The binder covers a mostly helical surface on a DUF4254 domain-containing protein from Nocardia mangyaensis. Its first helix lies along a hydrophobic helix end and the adjoining loop, while its second crosses a tryptophan-bearing helix and reaches the target's N-terminal region.

Target sequence: MPSGSELLCALGGQPTRGQICRMARELVQLHQNARDRSQWTQETSQCRSEIVADINAWARENLPCPSRTAHRHDETLGEVVDRLAIAAAAAFQLLMTGDVSGEHMHAAWTRLAELELEYSDLVCQVYDGRQYLPGM

Starting binder: SEEDEEDLAFLKLIDSSFENAKKFHKINIAEEKKVIRKLKEAQGSDDEIRERVEYDLKVVRVIIEFNPDAYLNLKTMKAETKERLREGARERRS

A model of the two together, with the target as the first chain:
């Protein structure tokens, strides 16, 4: 799994390494396009599901086996990354169109930051064997 | 053309977004200073109060770290939009 910082850079459009960062960037672009059109089509849902499935396939192939005492996380890796991508797309849209001193701007970027902190904690717990993701 | 007008409007949006990113960064730098001061004032407080202020500091620091990355993407979008406009202008002259 990428670090929280690496994932955050990928969501923002910085050049990054690895399959998860690339797929996370694709999810942000998907959500950005859907927001720009104010439209969520069946094609959008299918593309999102395919990217999420690819992230989950990566997790099955690359993440360590959990300990017997590990706690099961509520979401798959693809679902966790998708939530981050949704929050990033919202924050980007507000940066381009919003009042940067307003409550909506602050709330959107706080939400994105909180999700990154939760993701960073999850990374540590997965590699420590204290948590595992569904479908691993 | 309508495509050129859309690209020119998009360049304008990108430029305002750079200014928004700079302004937002300054707001968050000022917020970080306020939270650092609150943390110093919380040193004699209950663990719950101090831990909340520590969390608030982590949050604002993530936001500060993320702002430069966002506007770097805007630079790429600006360059691509400018190249489309240049290509359109060359085609109209030939």
């Amino acid at each position: 799994m990428p670090s929280g910082s690496e994932l955050l850079c990928a969501l923002g459009g910085q050049p990054t390494r690895g399959q998860i960062c690339r797929m996370a960037r694709e999810l942000v672009q998907l959500h950005q396009n859907a927001r720009d059109r104010s439209q969520w089509t069946q094609e959008t849902s299918q593309c999102r599901s395919e990217i999420v499935a690819d992230i989950n396939a990566w997790a099955r192939e690359n993440l360590p086996c959990p300990s017997r005492t590990a706690h099961r996380h509520d979401e798959t890796l693809g679902e966790v990354v998708d939530r981050l991508a949704i929050a990033a797309a919202a924050a980007f849209q507000l940066l381009m169109t919003g009042d940067v001193s307003g409550e909506h701007m602050h709330a959107a970027w706080t939400r994105l930051a909180e999700l990154e902190l939760e993701y960073s904690d999850l990374v540590c717990q997965v590699y420590d064997g204290r948590q595992y993701l569904p479908g691993m | 053309s309508e495509e050129d007008e859309e690209d020119l409007a998009f360049l304008k949006l990108i430029d305002s977004s750079f200014e928004n990113a700079k302004k937002f960064h300054k707001i968050n730098i000022a917020e970080e200073k306020k939270v650092i001061r609150k943390l110093k004032e919380a040193q004699g407080s209950d663990d719950e109060i101090r831990e909340r202020v520590e969390y608030d500091l982590k949050v604002v620091r993530v936001i500060i770290e993320f702002n430069p990355d966002a506007y770097l993407n805007l630079k790429t979008m600006k360059a691509e939009t400018k190249e489309r406009l240049r290509e359109g202008a060359r085609e109209r002259r030939s």

All structures and binding outcomes here are predictions from modelled interfaces, and none is measured. Each mutant is made from the running best binder and compared with it.

## Mutant 1: I27N

Binder Ile27, in the first helix, rests against Val100 and Ser101 in the target's loop. I27N is predicted to impair binding severely. Asparagine finds no lasting partner, probably because its polar amide is a poor substitute for a hydrocarbon beside valine.

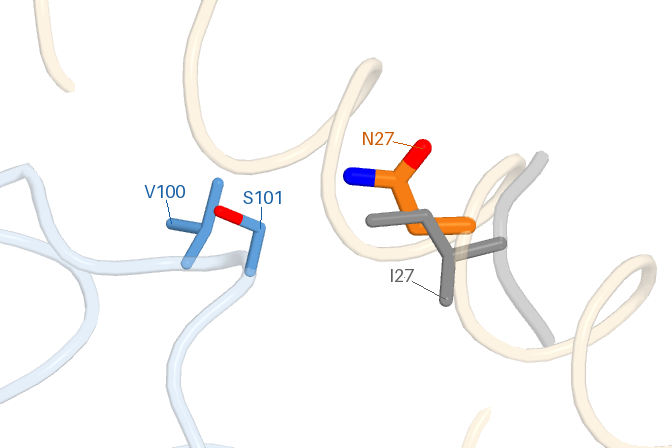
I27N beside target Val100 and Ser101, with the old side chain gray, the new one orange and target residues blue. Dashes in these pictures mark polar contacts in a single prediction; some don't hold up in repeat predictions, and the text doesn't count them.

## Mutant 2: S17T and V62T

Ser17 in the first helix touches target Met96, and Val62 in the second meets target Ala113, Glu116 and Leu117. With both changed to threonine, computed binding stays about level. Thr17 adds target Leu95, Thr62 gives up Leu117, and binder Ala70, Leu72 and Asn73 lose contacts. These modest changes in shape may be tolerated, or may offset each other.

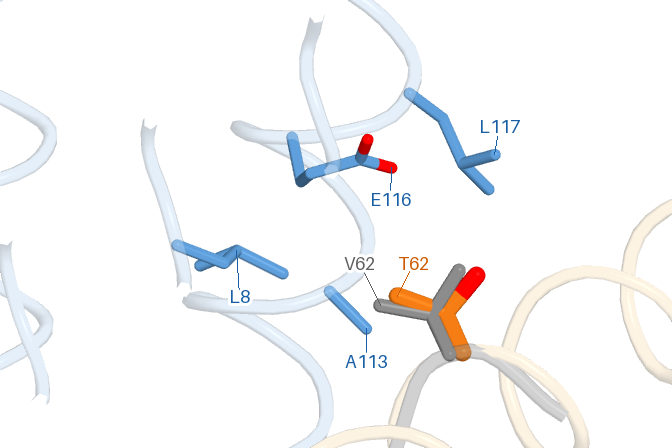
V62T with target Leu8, Ala113, Glu116 and Leu117.

## Mutant 3: K23E

Lys23 lies against target Val100. Computed binding goes down sharply with K23E. The glutamate sits clear of the target, and binder Asn20 and Ala21 lose their hold on target Leu95, including a backbone hydrogen bond. This loosening of the first helix may matter more than the charge itself.

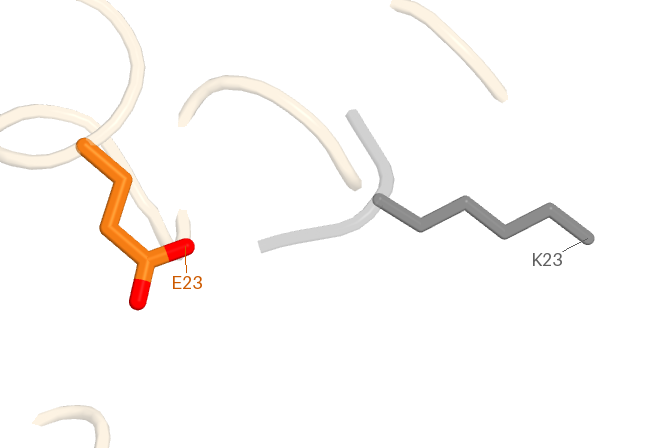
K23E, with the old binder laid onto the new pose and no target residue near enough to draw.

## Mutant 4: F10M and A21G

In the first helix, Phe10 grazes target Met96 and Ala21 sits against target Leu95. The pair is expected to make little difference to binding. Met10 has no persistent contact and Gly21 only brushes Leu95, suggesting that neither original side chain contributes much.

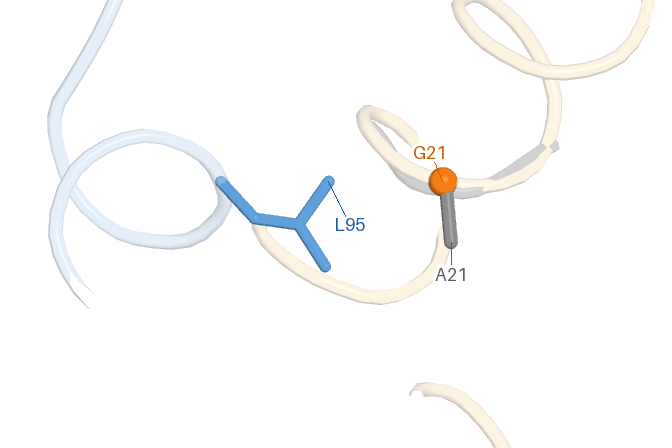
A21G next to target Leu95.

## Mutant 5: E65M

Glu65, in the second helix, hydrogen-bonds to target Ser5. E65M is expected to hurt binding badly. The mutant cannot be placed reliably on the target, so its contacts are unknown. A nonpolar side chain may be ill suited to this polar spot.

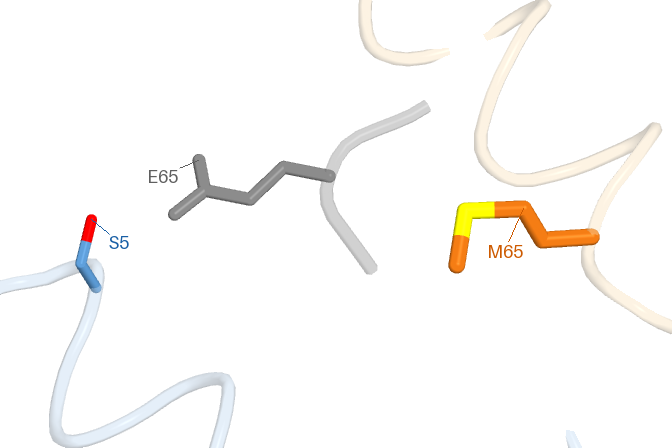
E65M laid onto the earlier design's pose, near target Ser5.

## Mutant 6: I63F

Ile63, in the second helix, presses against target Trp109. I63F brings a large drop in computed binding. Phenylalanine still reaches Trp109, but the binder moves, pulling its Lys23 and Ile27 off the target's Val100 loop. The ring probably needs more room than the site offers.

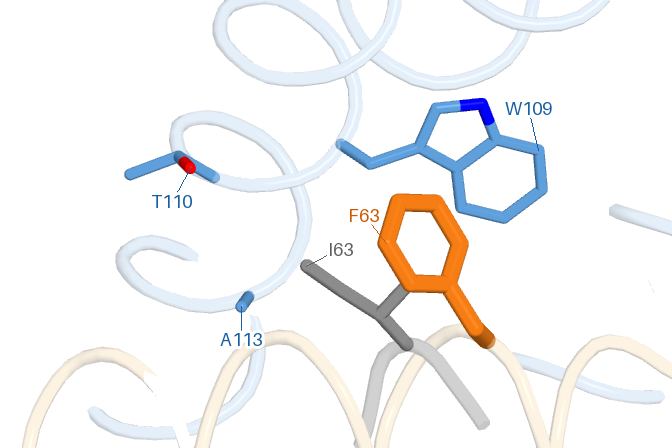
I63F with target Trp109, Thr110 and Ala113.

## Mutant 7: F24E

Phe24, in the first helix, nestles among target Val100, Met105 and Trp109. F24E is predicted to impair binding greatly, and no trustworthy arrangement of the complex emerges. The likely cost is trading a large nonpolar surface for a charge that resists burial.

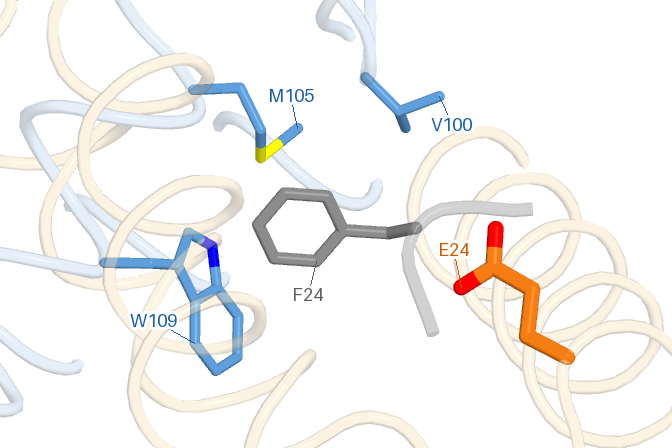
F24E laid onto the earlier design's pose, with target Val100, Met105 and Trp109.

## Mutant 8: K23E and D69Y

Lys23 touches target Val100, while Asp69 in the second helix meets target Cys9 and hydrogen-bonds to Gln14. Together the mutations are predicted to improve binding, and this mutant becomes the running best.

Glu23 keeps the Val100 contact this time, and Tyr69 lies across target Leu8 and Cys9. Elsewhere, binder Asp7 forms a salt bridge with target Arg37, binder Met77 reaches target Gln32, and binder Glu80 hydrogen-bonds to target Gln29. Since K23E alone is unfavorable, the tyrosine probably drives the gain, covering nonpolar surface that a short aspartate cannot.

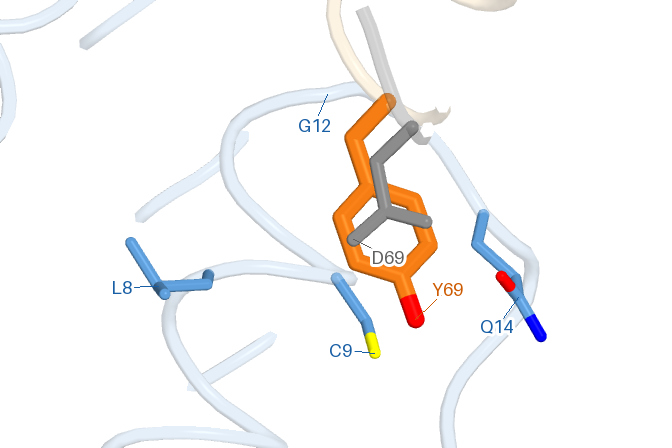
D69Y with target Leu8, Cys9, Gly12 and Gln14.

## Mutant 9: F24K and R84W

Phe24 now contacts target Leu95 as well as Val100, Met105 and Trp109, and binder Arg84 sits near the like-charged target Arg37. Computed binding goes down steeply with this pair, which yields no dependable model of the complex. R84W is not tested alone, but the result echoes F24E and suggests that the hydrophobic patch accepts neither charge.

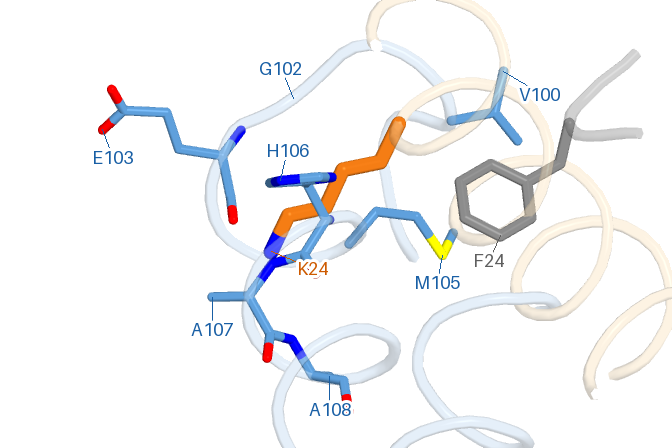
F24K laid onto the earlier design's pose, with target residues including Val100, Met105 and His106.

## Mutant 10: E48K

Glu48, in the second helix, has no regular contact with the target. E48K is expected to help binding and joins K23E and D69Y in the running best.

Lys48 also stays clear of the target. Binder Val62, Phe66 and Asn67 gain contacts with target Leu8, Gly12 and Trp109, respectively, while the Asp7 salt bridge and some first-helix contacts disappear. The effect appears indirect, and the contacts do not reveal its cause.

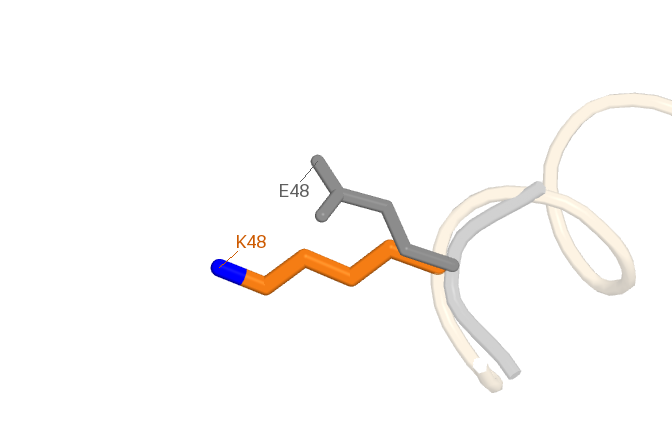
E48K, with no target residue close enough to draw.

## Mutant 11: V59L

Val59, in the second helix, touches target Thr110. V59L leaves computed binding essentially unchanged, so it is not kept. Leucine reaches target Ala113, Glu114 and Leu117 instead, while binder Tyr55 loses Glu114. The longer side chain seems to exchange one set of contacts for another.

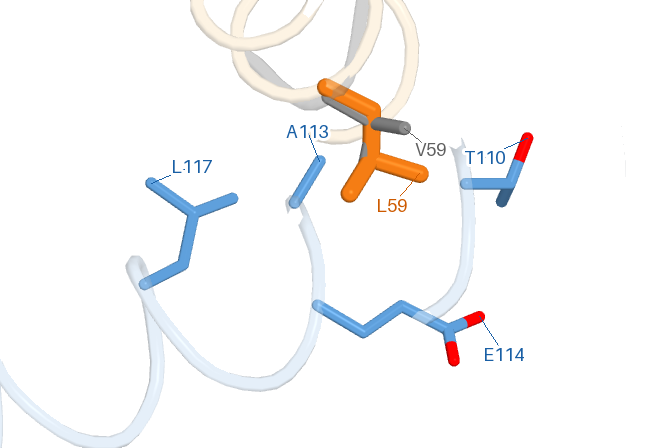
V59L with target Thr110, Ala113, Glu114 and Leu117.

## Mutant 12: N20R

Asn20 hydrogen-bonds to the backbone of target Leu95 and leans on Val100. N20R is predicted to bind about as well, and the running best stands. Arginine preserves both interactions and also bonds to the backbone of target Met96. Either side chain can plausibly donate to the carbonyls at this helix end, though the extra bond brings no evident benefit.

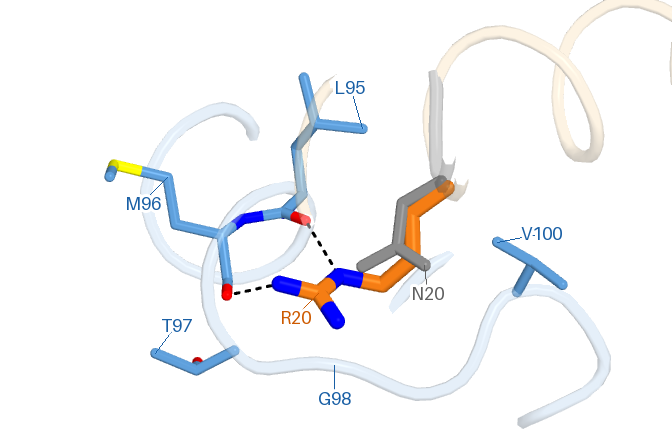
N20R with target Leu95, Met96, Thr97, Gly98 and Val100.

## Mutant 13: I63P and L72R

Ile63 contacts target Trp109, and Leu72, farther along the same helix, contacts target Gln14. The pair is expected to hurt binding substantially. Pro63 remains against Trp109 and Arg72 only skims target Pro15, while binder Ile27, Tyr55 and Val59 lose contacts. Proline may distort the helix, although its effect cannot be separated from that of L72R.

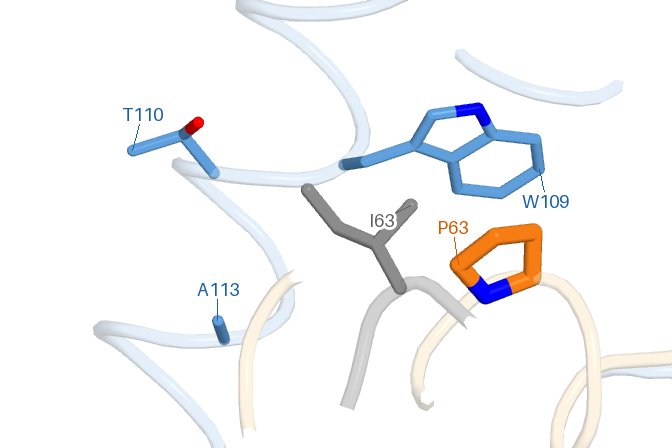
I63P with target Trp109, Thr110 and Ala113.

## Mutant 14: E23K and Y69R

Glu23 touches target Val100. Tyr69 covers target Leu8, Cys9 and Gln14, with a backbone hydrogen bond to the last. Computed binding goes down when both are replaced. Lys23 retains Val100, and Arg69 keeps Cys9 and the Gln14 bond but loses Leu8. That fits a role for the ring against Leu8, though neither mutation is isolated.

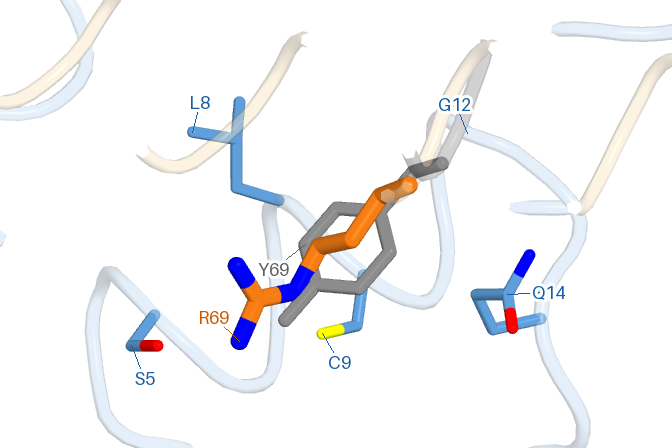
Y69R with target Ser5, Leu8, Cys9, Gly12 and Gln14.

## Mutant 15: N20I and L74I

Asn20 bonds to the target's Leu95 backbone and touches Val100, while Leu74 in the second helix lies against target Phe92 and Met96. These mutations are predicted to impair binding heavily. Ile20 keeps Val100 but cannot donate the hydrogen bond, although binder Ser17 picks one up. Ile74 leaves both partners and merely grazes target Leu95. Either the lost donor or the altered branching could be responsible.

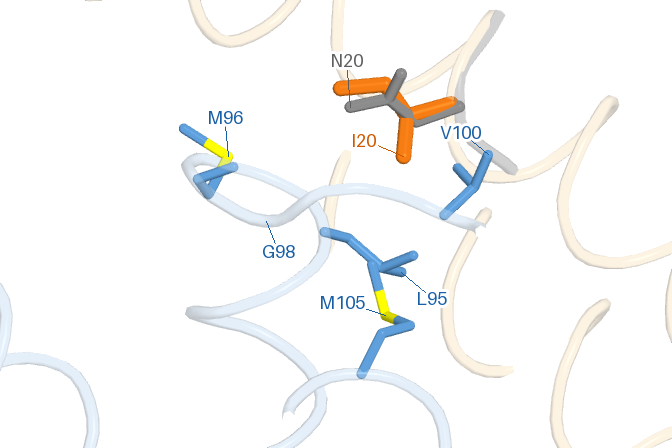
N20I with target Leu95, Met96, Gly98, Val100 and Met105.

## Mutant 16: E65K

Glu65 hydrogen-bonds to target Ser5 and, in the running best, also touches Leu8. Computed binding holds roughly steady with E65K, which is not carried forward. Lysine keeps Leu8 without bonding to Ser5. In this background, then, the bond appears dispensable, and a long polar side chain of either charge seems adequate.

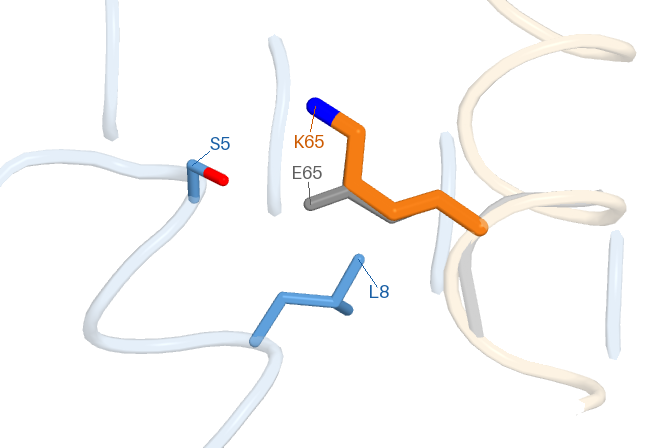
E65K with target Ser5 and Leu8.

## Mutant 17: D47E and E65L

Asp47, in the second helix, is away from the interface, while Glu65 meets target Ser5 and Leu8. This combination is expected to hurt binding. Neither new side chain holds a target contact. Despite some gains elsewhere, binder Val62, Asn67 and Tyr69 lose interactions. As with E65M, a nonpolar residue at 65 may be the problem, but D47E could contribute.

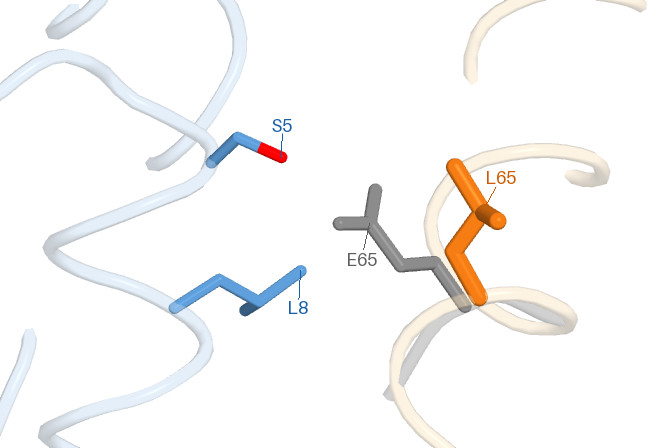
E65L with target Ser5 and Leu8.

## Mutant 18: I63Y and A70W

Ile63 sits against target Trp109, and Ala70 against target Phe92 and Trp109. Computed binding falls a long way with the two aromatic replacements. Tyr63 adds hydrogen bonds to target Thr110, and Trp70 spreads over target Phe92, Leu95 and Met96. However, binder Val62 loses target Leu8 and binder Asn67 loses target Trp109. The added bulk probably disturbs the helix's fit, as I63F suggests, though the share due to A70W is unknown.

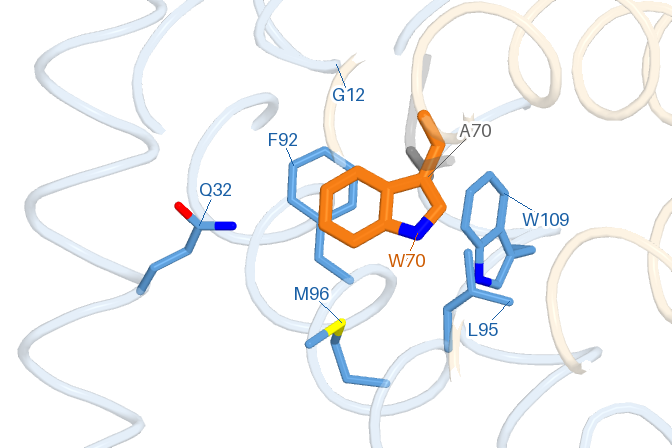
A70W with target Gly12, Gln32, Phe92, Leu95, Met96 and Trp109.

## The resulting design

The overall best is mutant 10, carrying K23E, E48K and D69Y. It is predicted to bind far better than the starting binder, and its interface is modelled with confidence.

Final binder: SEEDEEDLAFLKLIDSSFENAKEFHKINIAEEKKVIRKLKEAQGSDDKIRERVEYDLKVVRVIIEFNPYAYLNLKTMKAETKERLREGARERRS

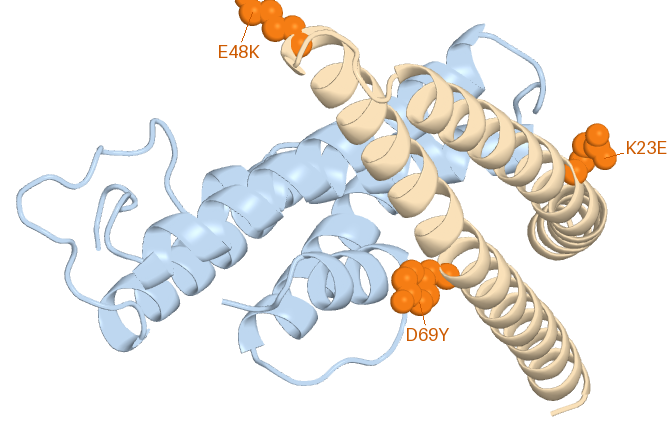
The whole final complex, with the target pale blue, the binder pale orange and the side chains that differ from the start as orange spheres.

## What this target wants

The predictions favor close hydrophobic packing around target Val100, Met105 and Trp109. On the binder, that means a large nonpolar residue like Phe24, an aliphatic one like Ile27, and isoleucine rather than a ring at 63. An aromatic at 69, reaching target Leu8 and Cys9, appears useful, as does a hydrogen-bond donor at 20 facing the target's Leu95 backbone. Binder Phe66, Ala70 and Leu74 complete the modelled core, but none is tested alone.

Position 65 seems to prefer a long polar side chain, and Lys48 is favored for reasons the contacts leave open. Positions 10, 17, 21, 59 and 62 tolerate the substitutions tried. Glu23 is supported only alongside Tyr69.

The predictions argue against charge at 24, a small polar residue at 27, aromatics or proline at 63, and nonpolar residues at 65. Added contacts alone are a poor guide, since larger side chains here can gain partners while costing their neighbors theirs.